# Reworking a nanobody against a Weissella Xre family regulator

The target is an Xre family transcriptional regulator from Weissella, and the sequence shown may be just one of its domains.

Target sequence: MARTWNEITADYRSNANPETMLIVDALTELVVRRIDLGLTQAEVAKRANVPQSTIARIESLNKGLPSLKSLVKYANAVEIDLRLALIPFEDEAKN

Starting nanobody sequence: QVQLQESGGGLVQSGGSLRLSCAASRNIDSFLALGWYRQAPGNQRELVASIFPPGITKYVDSVKGRFTISRDIAENTVYLQMNSLNPEDTAVYYCKGYLYRSDDGAGYWGKGTQVTVSS

The two are predicted to dock like this:
Amino acid sequence: MARTWNEITADYRSNANPETMLIVDALTELVVRRIDLGLTQAEVAKRANVPQSTIARIESLNKGLPSLKSLVKYANAVEIDLRLALIPFEDEAKN
Amino acid sequence: QVQLQESGGGLVQSGGSLRLSCAASRNIDSFLALGWYRQAPGNQRELVASIFPPGITKYVDSVKGRFTISRDIAENTVYLQMNSLNPEDTAVYYCKGYLYRSDDGAGYWGKGTQVTVSS
Repeated sequence: MARTWNEITADYRSNANPETMLIVDALTELVVRRIDLGLTQAEVAKRANVPQSTIARIESLNKGLPSLKSLVKYANAVEIDLRLALIPFEDEAKN
Repeated sequence: QVQLQESGGGLVQSGGSLRLSCAASRNIDSFLALGWYRQAPGNQRELVASIFPPGITKYVDSVKGRFTISRDIAENTVYLQMNSLNPEDTAVYYCKGYLYRSDDGAGYWGKGTQVTVSS
């Protein structure tokens, strides 16, 4: 029932495509932020003005990857200004 | 219940190195994230470095290139290798682990280990 984060993300990480890794990594950090703030999924949902089931679906990854719109809503609810950065290759950028 | 225990702190000269260890009472591969924080006297506790599955690391700017966070899953231990230490790195260093629970999640702190860098 209560899956670990590694179990939740395992299928997506094994596929290893860049958009999947970007989204999974971003969500991981947002969930860390939620925990740091001491917020439940329901409290995040209230802040984001969405049903709690929407937050649960985002975190569960069982209906695919969340959209960018969903990630931005989540981020704002946990007091993160989500931004994209374009980092040029430096002959083997770490990540 | 999760227990985290730091070790490896001590007194070191400026320019020196220390390696901190954080032993966990459960499989560290189950954590959403693990991190090192530090608190100097009179300051707030601040993030130093984080490690996320499957081994992605992040650092605050002041320690980039000098500190390395790593983990050994077989030993249930997270490390912080600290090189080129300076007196501004003097602080109590804390390990924090984040466990995922769909309703609320939980963060667990170690008790801390003192690092003192003499000039």

Every structure and outcome below was computed by a structural model, not measured, so each effect is a likely but unverified prediction.

1. The first variant carried Ser102Thr/Asp104Ile/Gly105Arg, all in the binder's CDR3. It was less likely to bind, by the model, so the starting design stayed the incumbent. Ser102 had made a backbone hydrogen bond to the target's Gln41; Thr102 kept a backbone link there, added one to Arg34 and rested against Gln41. Ile104 settled against Gly38 and Thr40, where Asp104 had made only slight contact. Arg105 found no lasting partner on the target, and Leu32 in CDR1 lost its contact with Thr28. A large, charged side chain without a partner may be part of the cost, though three changes came together.

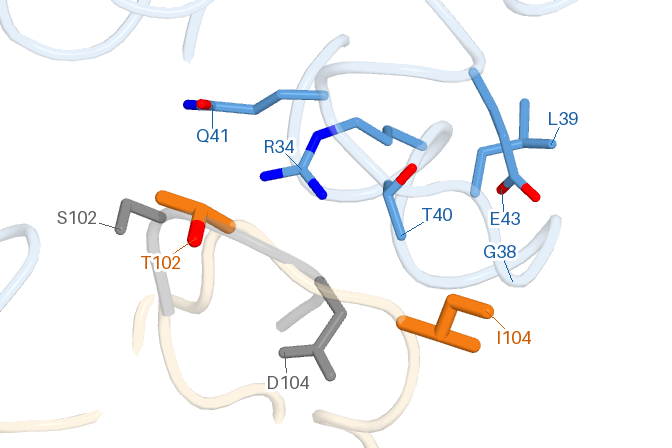
Close-up of Ser102Thr and Asp104Ile, with the old side chains gray, the new ones orange and target residues including Arg34, Thr40 and Gln41 blue. Here and below, any dashes link polar atoms that lie close in one sampled model; the description keeps to bonds found in a majority of the models.

2. Next came Pro53Tyr/Pro54Asp in CDR2 with Arg101Phe in CDR3. This variant ranked far lower than the incumbent, which was kept. In the incumbent, Pro53 made a backbone hydrogen bond to the target's Arg13, Pro54 sat against that same arginine, and Arg101 only grazed Arg34. The model could not place the variant reliably, so its new contacts can't be read. Tyrosine is much bulkier than proline, which may have upset the fit at 53, but the contacts don't settle which change did the harm.

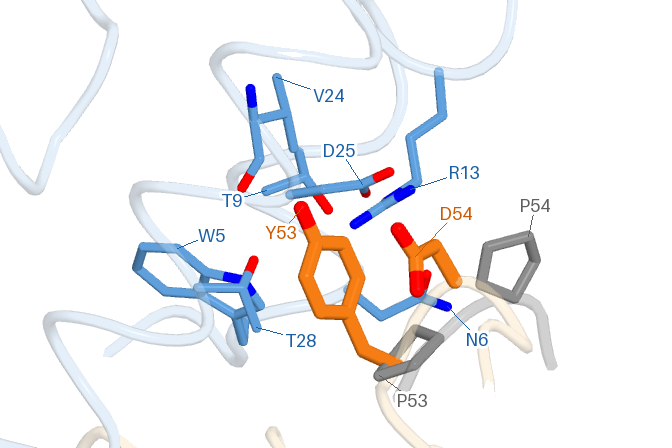
Close-up of Pro53Tyr and Pro54Asp, laid onto the earlier design's pose, near the target's Asn6, Arg13 and Asp25.

3. The third variant paired Leu32Ala in CDR1 with Ile56Arg in CDR2. Its predicted affinity was about level with the incumbent's, and neither change was carried forward. Leu32 had covered the target's Trp5, Thr28, Val31 and Val32; Ala32 kept only Trp5, while neighboring Ala33 and Phe52 picked up Val32. Ile56 had made little contact, whereas Arg56 formed salt bridges with Asp25 and Glu29. Tyr98 lost its hydrogen bond to Asp36. Perhaps the new charge pairing made up for the lost greasy contact.

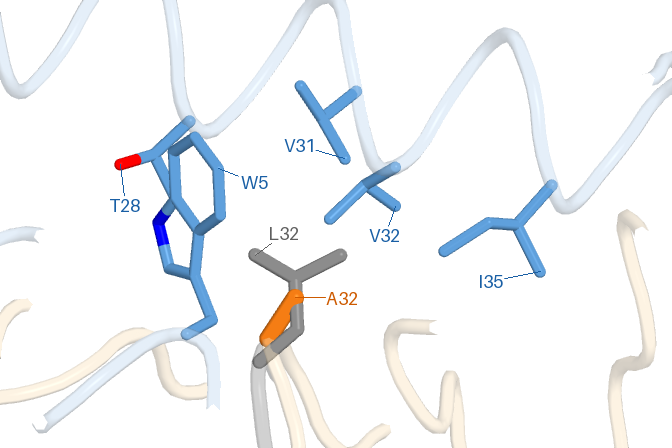
Close-up of Leu32Ala beside the target's Trp5, Thr28, Val31 and Val32.

4. Gly105Leu/Ala106Trp changed two small neighbors in CDR3. The modelled interaction became much weaker, and the incumbent remained. Gly105 had lain close to the target's Arg34 and Ile35, and Ala106 close to Ile35, both with only light contact. With the substitutions, no trustworthy placement emerged. A likely reason is size: two large side chains went where the incumbent had almost none.

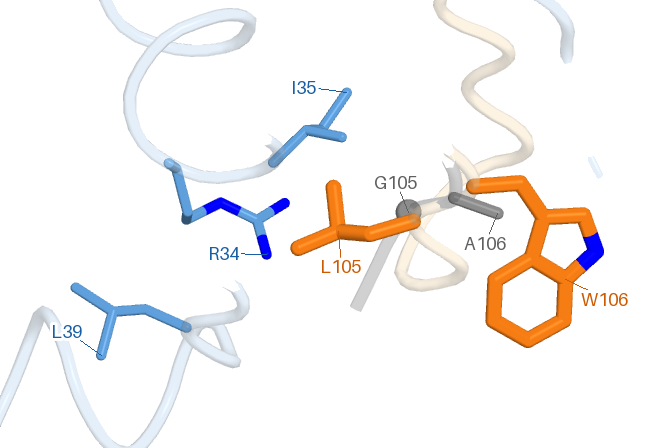
Close-up of Gly105Leu and Ala106Trp near the target's Arg34, Ile35 and Leu39.

5. Another CDR3 variant combined Leu99Trp/Tyr100Arg/Ser102Tyr. It was far less likely to bind, by the model, and was dropped. Tyr100 had been a central contact, lying against the target's Trp5, Ile8, Val31 and Glu59 and hydrogen-bonding to Glu59. Leu99 had only brushed Ile35, and Ser102 had used its backbone to reach Gln41. The model gave no dependable position for the replacements. Arg100 brings a positive charge and no aromatic ring to a largely hydrophobic patch, a plausible but unisolated cause.

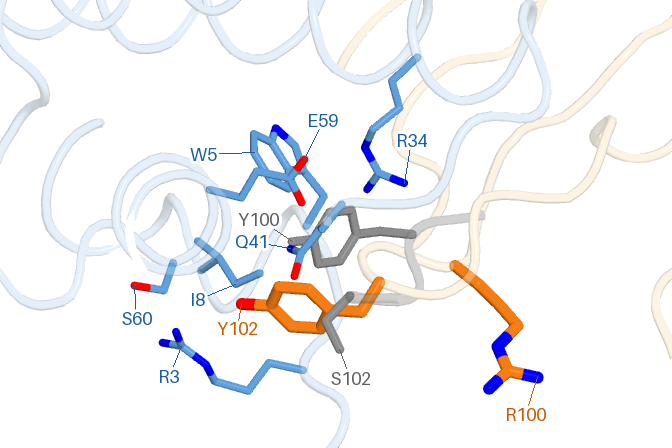
Close-up of Tyr100Arg and Ser102Tyr, laid onto the earlier design's pose, near the target's Trp5, Ile8, Gln41 and Glu59.

6. Phe52Ala in CDR2 was tried with Asp104Glu in CDR3. The variant ranked lower, leaving the incumbent in place. Phe52 had lain across the target's Thr28 and Glu29; Ala52 kept only a faint touch on Thr28, and Leu32 also lost that threonine. Glu104 stayed on the fringe, near Arg34 and Thr40, much as Asp104 had. The missing aromatic surface at 52 probably contributed, although Asp104Glu can't be cleared.

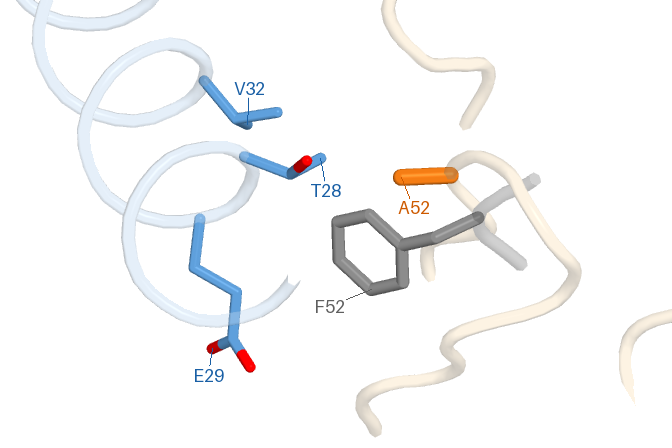
Close-up of Phe52Ala beside the target's Thr28, Glu29 and Val32.

7. Two CDR3 changes followed, Tyr100Ile/Asp104Ser. They brought a predicted loss, and the incumbent held. Ile100 still covered the target's Trp5 and Val31 but gave up Ile8 and Glu59, including the hydrogen bond to Glu59. Ser104 made the same sort of glancing contacts as Asp104. Isoleucine is greasy enough for this patch, yet its side chain can't hydrogen-bond, which may explain at least some of the drop.

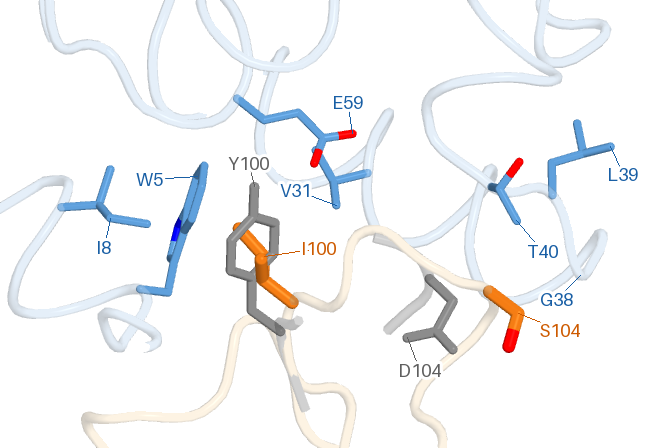
Close-up of Tyr100Ile and Asp104Ser near the target's Trp5, Ile8, Val31 and Glu59.

8. This variant joined Pro54Ser in CDR2 to Ser102Gly in CDR3. It ranked higher and became the incumbent, so Ser54 and Gly102 were carried forward. Pro54 had rested on the target's Arg13; Ser54 instead hydrogen-bonded to Asp25, which Ile56 now also touched. Gly102 kept the backbone hydrogen bond to Gln41 and added one to Arg34, as did the backbone of Asp103. Pro53 lost its backbone bond to Arg13. Serine's polar side chain suits an acidic neighbor, a reasonable but unproven source of the gain.

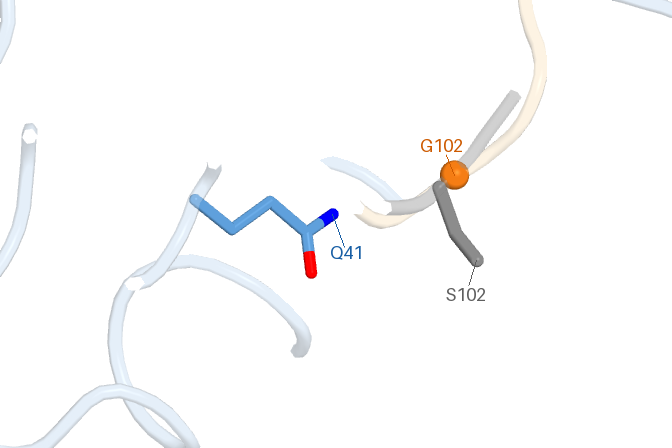
Close-up of Ser102Gly beside the target's Gln41.

9. Ala33Ile in CDR1 was combined with Gly105Trp in CDR3. Predicted affinity decreased, and neither substitution was kept. Ala33 had lightly met the target's Val32, but Ile33 held no stable contact. Trp105 did gain Val31 and Ile35, yet the whole binder moved: Tyr100 came away from Trp5, Lys58 lost its packing against Glu29, and Ile56 left Asp25. The bulk of tryptophan, isoleucine or both may have forced that move, at the expense of contacts elsewhere.

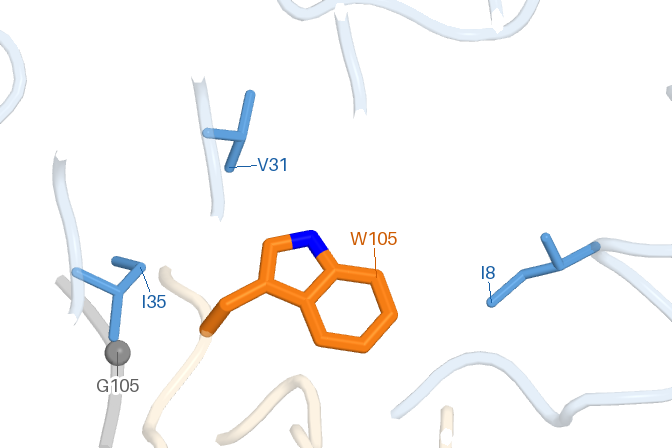
Close-up of Gly105Trp near the target's Ile8, Val31 and Ile35.

10. Leu32Ile in CDR1 was paired with Tyr100Thr in CDR3. The model predicted a large loss, and the incumbent was retained. Ile32 kept the target's Trp5, Val31 and Val32, missing only Thr28. Thr100 was left with a marginal touch on Val31, where Tyr100 had engaged Trp5, Ile8, Val31 and Glu59. The small threonine seems the likelier culprit, since far more contact vanished at 100 than at 32.

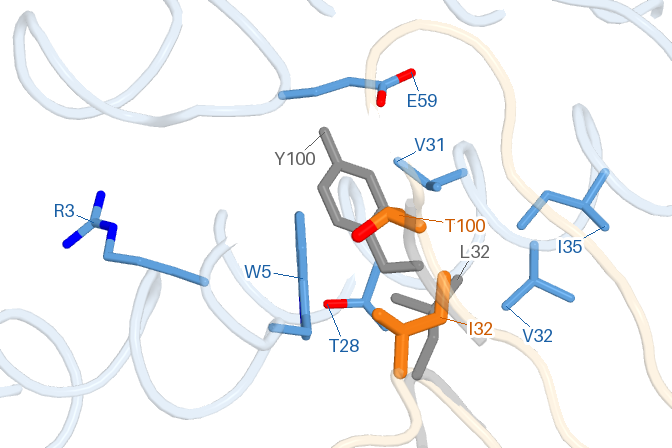
Close-up of Leu32Ile and Tyr100Thr near the target's Trp5, Thr28, Val31 and Glu59.

11. Ser30Tyr in CDR1 and Tyr98Leu in CDR3 came next. The variant was less likely to bind, by the model, and the incumbent stayed. Tyr30 gained a firmer contact with the target's Thr4. Leu98, however, covered only Val32, whereas Tyr98 had also covered Ile35 and Asp36 and hydrogen-bonded to Asp36. Losing the broad aromatic ring at 98 may have outweighed the small gain at 30.

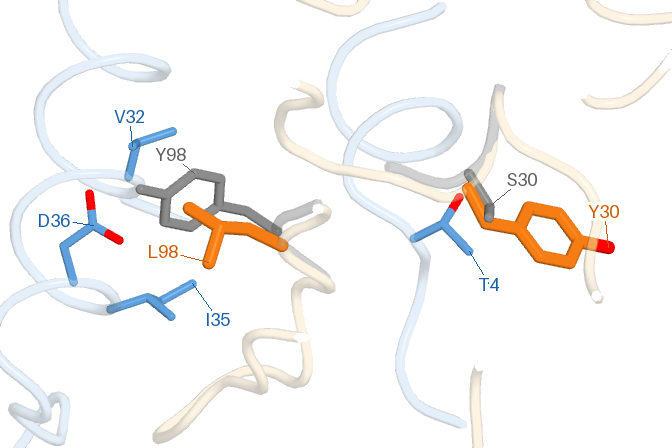
Close-up of Tyr98Leu and Ser30Tyr near the target's Thr4, Val32, Ile35 and Asp36.

12. The next pair was Leu32Tyr in CDR1 and Gly102Asn in CDR3. It ranked far below the incumbent and was set aside. Leu32 had been pressed against the target's Trp5, Thr28, Val31 and Val32, while Gly102 had supplied backbone hydrogen bonds to Arg34 and Gln41. The variant had no reliable modelled placement, so the contacts can't assign blame. Tyrosine is larger and more polar than leucine, which may fit this hydrophobic spot poorly.

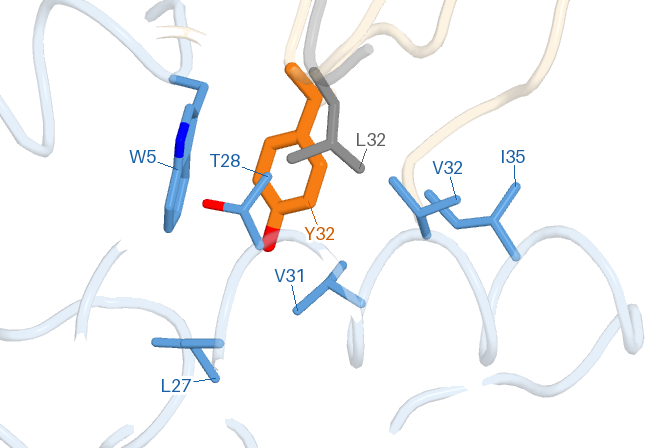
Close-up of Leu32Tyr beside the target's Trp5, Thr28, Val31 and Val32.

13. Tyr100Glu/Asp103Leu/Asp104Gln changed three CDR3 positions. The modelled interaction became far weaker, so none was adopted. Glu100 reached a salt bridge with the target's Arg34 but lost all of Tyr100's contacts and sat near Glu59, another negative charge. Leu103 kept the backbone pairing with Gln41, but not the side-chain hydrogen bond to Gln41's backbone or the backbone bond to Arg34. Gln104 changed little. Repulsion between Glu100 and Glu59 is a probable contributor.

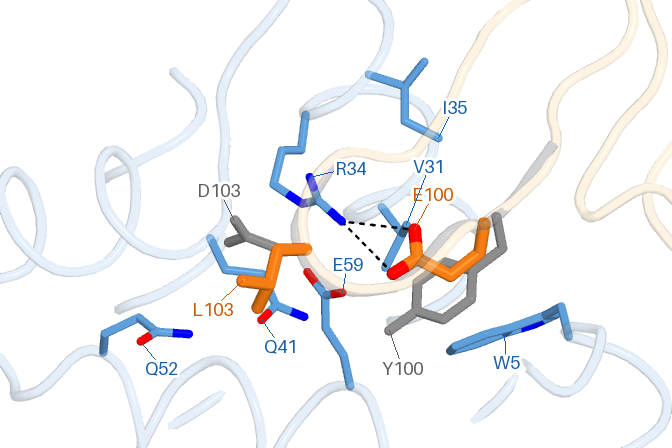
Close-up of Tyr100Glu and Asp103Leu near the target's Trp5, Arg34, Gln41 and Glu59.

14. Gly102Ser/Gly107Ser put two serines into CDR3. The predicted affinity was essentially unchanged, and the incumbent kept both glycines. Ser102 still used its backbone to bond the target's Gln41 but lost Arg34, as did Asp103. Ser107 skimmed Ile35 just as Gly107 had. Serine is small, which may be why the interface accepted it at both places.

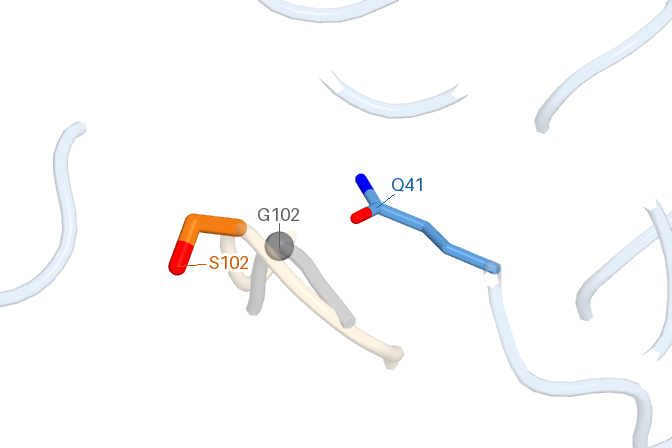
Close-up of Gly102Ser beside the target's Gln41.

15. Leu32Ala and Ile56Arg returned, now with Asp103Pro in CDR3. This variant was more likely to bind, by the model, and all three substitutions joined the incumbent. Ala32 again kept only the target's Trp5, with Ala33 meeting Val32. Arg56 again bridged Asp25 and Glu29, while Ser54 lost its bond to Asp25. Pro103 kept the backbone links to Arg34 and Gln41 without Asp103's side-chain bond, and Tyr100 added Ile35. Arginine's positive charge fits the acidic pair, but the first two changes were neutral in the earlier background, so the gain can't be assigned.

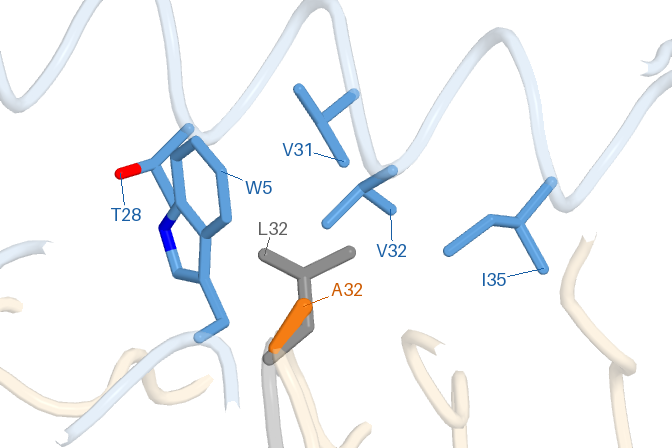
Close-up of Leu32Ala beside the target's Trp5, Thr28, Val31 and Val32.

16. Tyr98Phe/Gly107Lys altered two more CDR3 positions. The variant showed a predicted gain and became the incumbent, carrying Phe98 and Lys107 forward. Phe98 covered the same target residues as Tyr98: Val32, Ile35 and Asp36. Gly107 had merely grazed Ile35; Lys107 made a salt bridge with Asp36 and a side-chain hydrogen bond to its backbone. The new opposite-charge pairing probably accounts for much of the gain, though the two changes weren't separated.

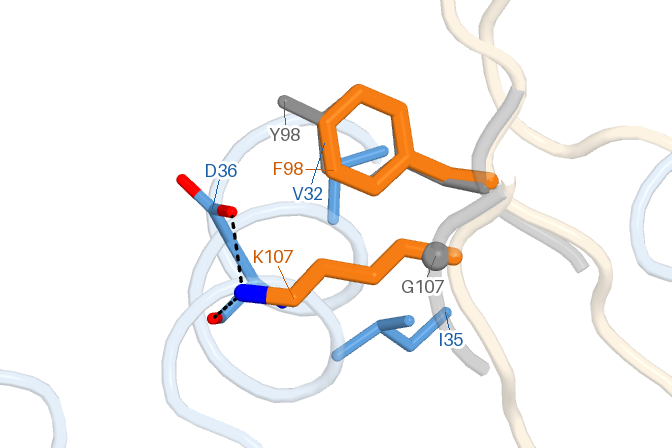
Close-up of Tyr98Phe and Gly107Lys near the target's Val32, Ile35 and Asp36.

17. Arg56Asn in CDR2 joined Phe98Trp/Gly102Tyr in CDR3. The result was roughly a tie, so the incumbent stayed. Asn56 hydrogen-bonded to the target's Asp25 but lost both salt bridges. Trp98 kept its predecessor's contacts and added a hydrogen bond to Asp36. Tyr102 retained the backbone pairing with Arg3 and newly covered Ile8, Glu59 and Ser60. Meanwhile Lys107 lost its salt bridge, Phe52 left Thr28 and Pro53 left Asn6. Gains and losses may simply have canceled.

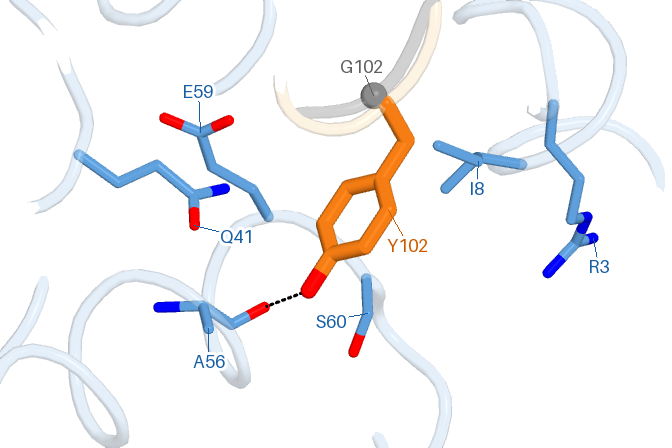
Close-up of Gly102Tyr near the target's Arg3, Ile8, Glu59 and Ser60.

The best design overall was therefore the variant with Phe98 and Lys107, which also carries Ala32, Ser54, Arg56, Gly102 and Pro103. The model ranks it far above the starting design.

Final nanobody sequence: QVQLQESGGGLVQSGGSLRLSCAASRNIDSFAALGWYRQAPGNQRELVASIFPSGRTKYVDSVKGRFTISRDIAENTVYLQMNSLNPEDTAVYYCKGFLYRGPDGAKYWGKGTQVTVSS

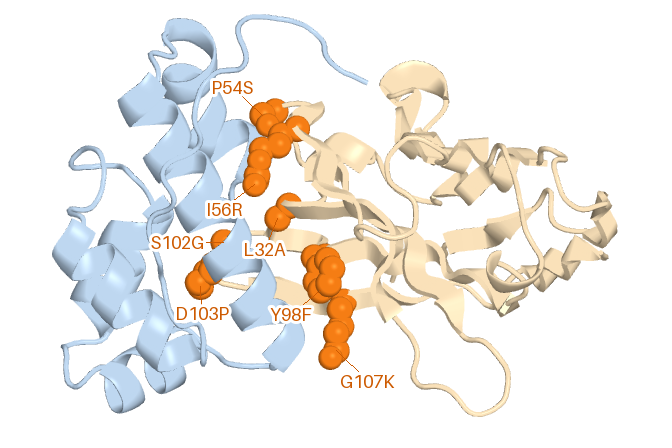
The whole final complex, with the target pale blue, the binder pale orange and the side chains that differ from the start shown as orange spheres.

What does this target want from a binder? The predictions favor an aromatic side chain at 98 and tyrosine at 100, set against the hydrophobic patch of Trp5, Ile8, Val31, Val32 and Ile35. Arginine, isoleucine, threonine and glutamate at 100 all appeared in losing variants, though never alone. Phenylalanine at 52 also looks worth keeping.

Around that patch, the target's Asp25, Glu29 and Asp36 favor positive charge. Lys58 and Lys96, never varied, already supply some; Arg56 and Lys107 add more, although asparagine at 56 tied in mixed company. Ser54 and Pro103 arrived in winning combinations, so their own shares are uncertain.

At 32, alanine was tolerated, while isoleucine and tyrosine appeared only in heavy losses. Position 102 accepted glycine, serine or tyrosine in some settings. The predictions advise against bulk at 105, where arginine, leucine and tryptophan all came with losses, and against negative charge at 100, close to Glu59. Asp104 is best left alone: its four replacements all sat in losing variants, even though its contacts are too slight to say why.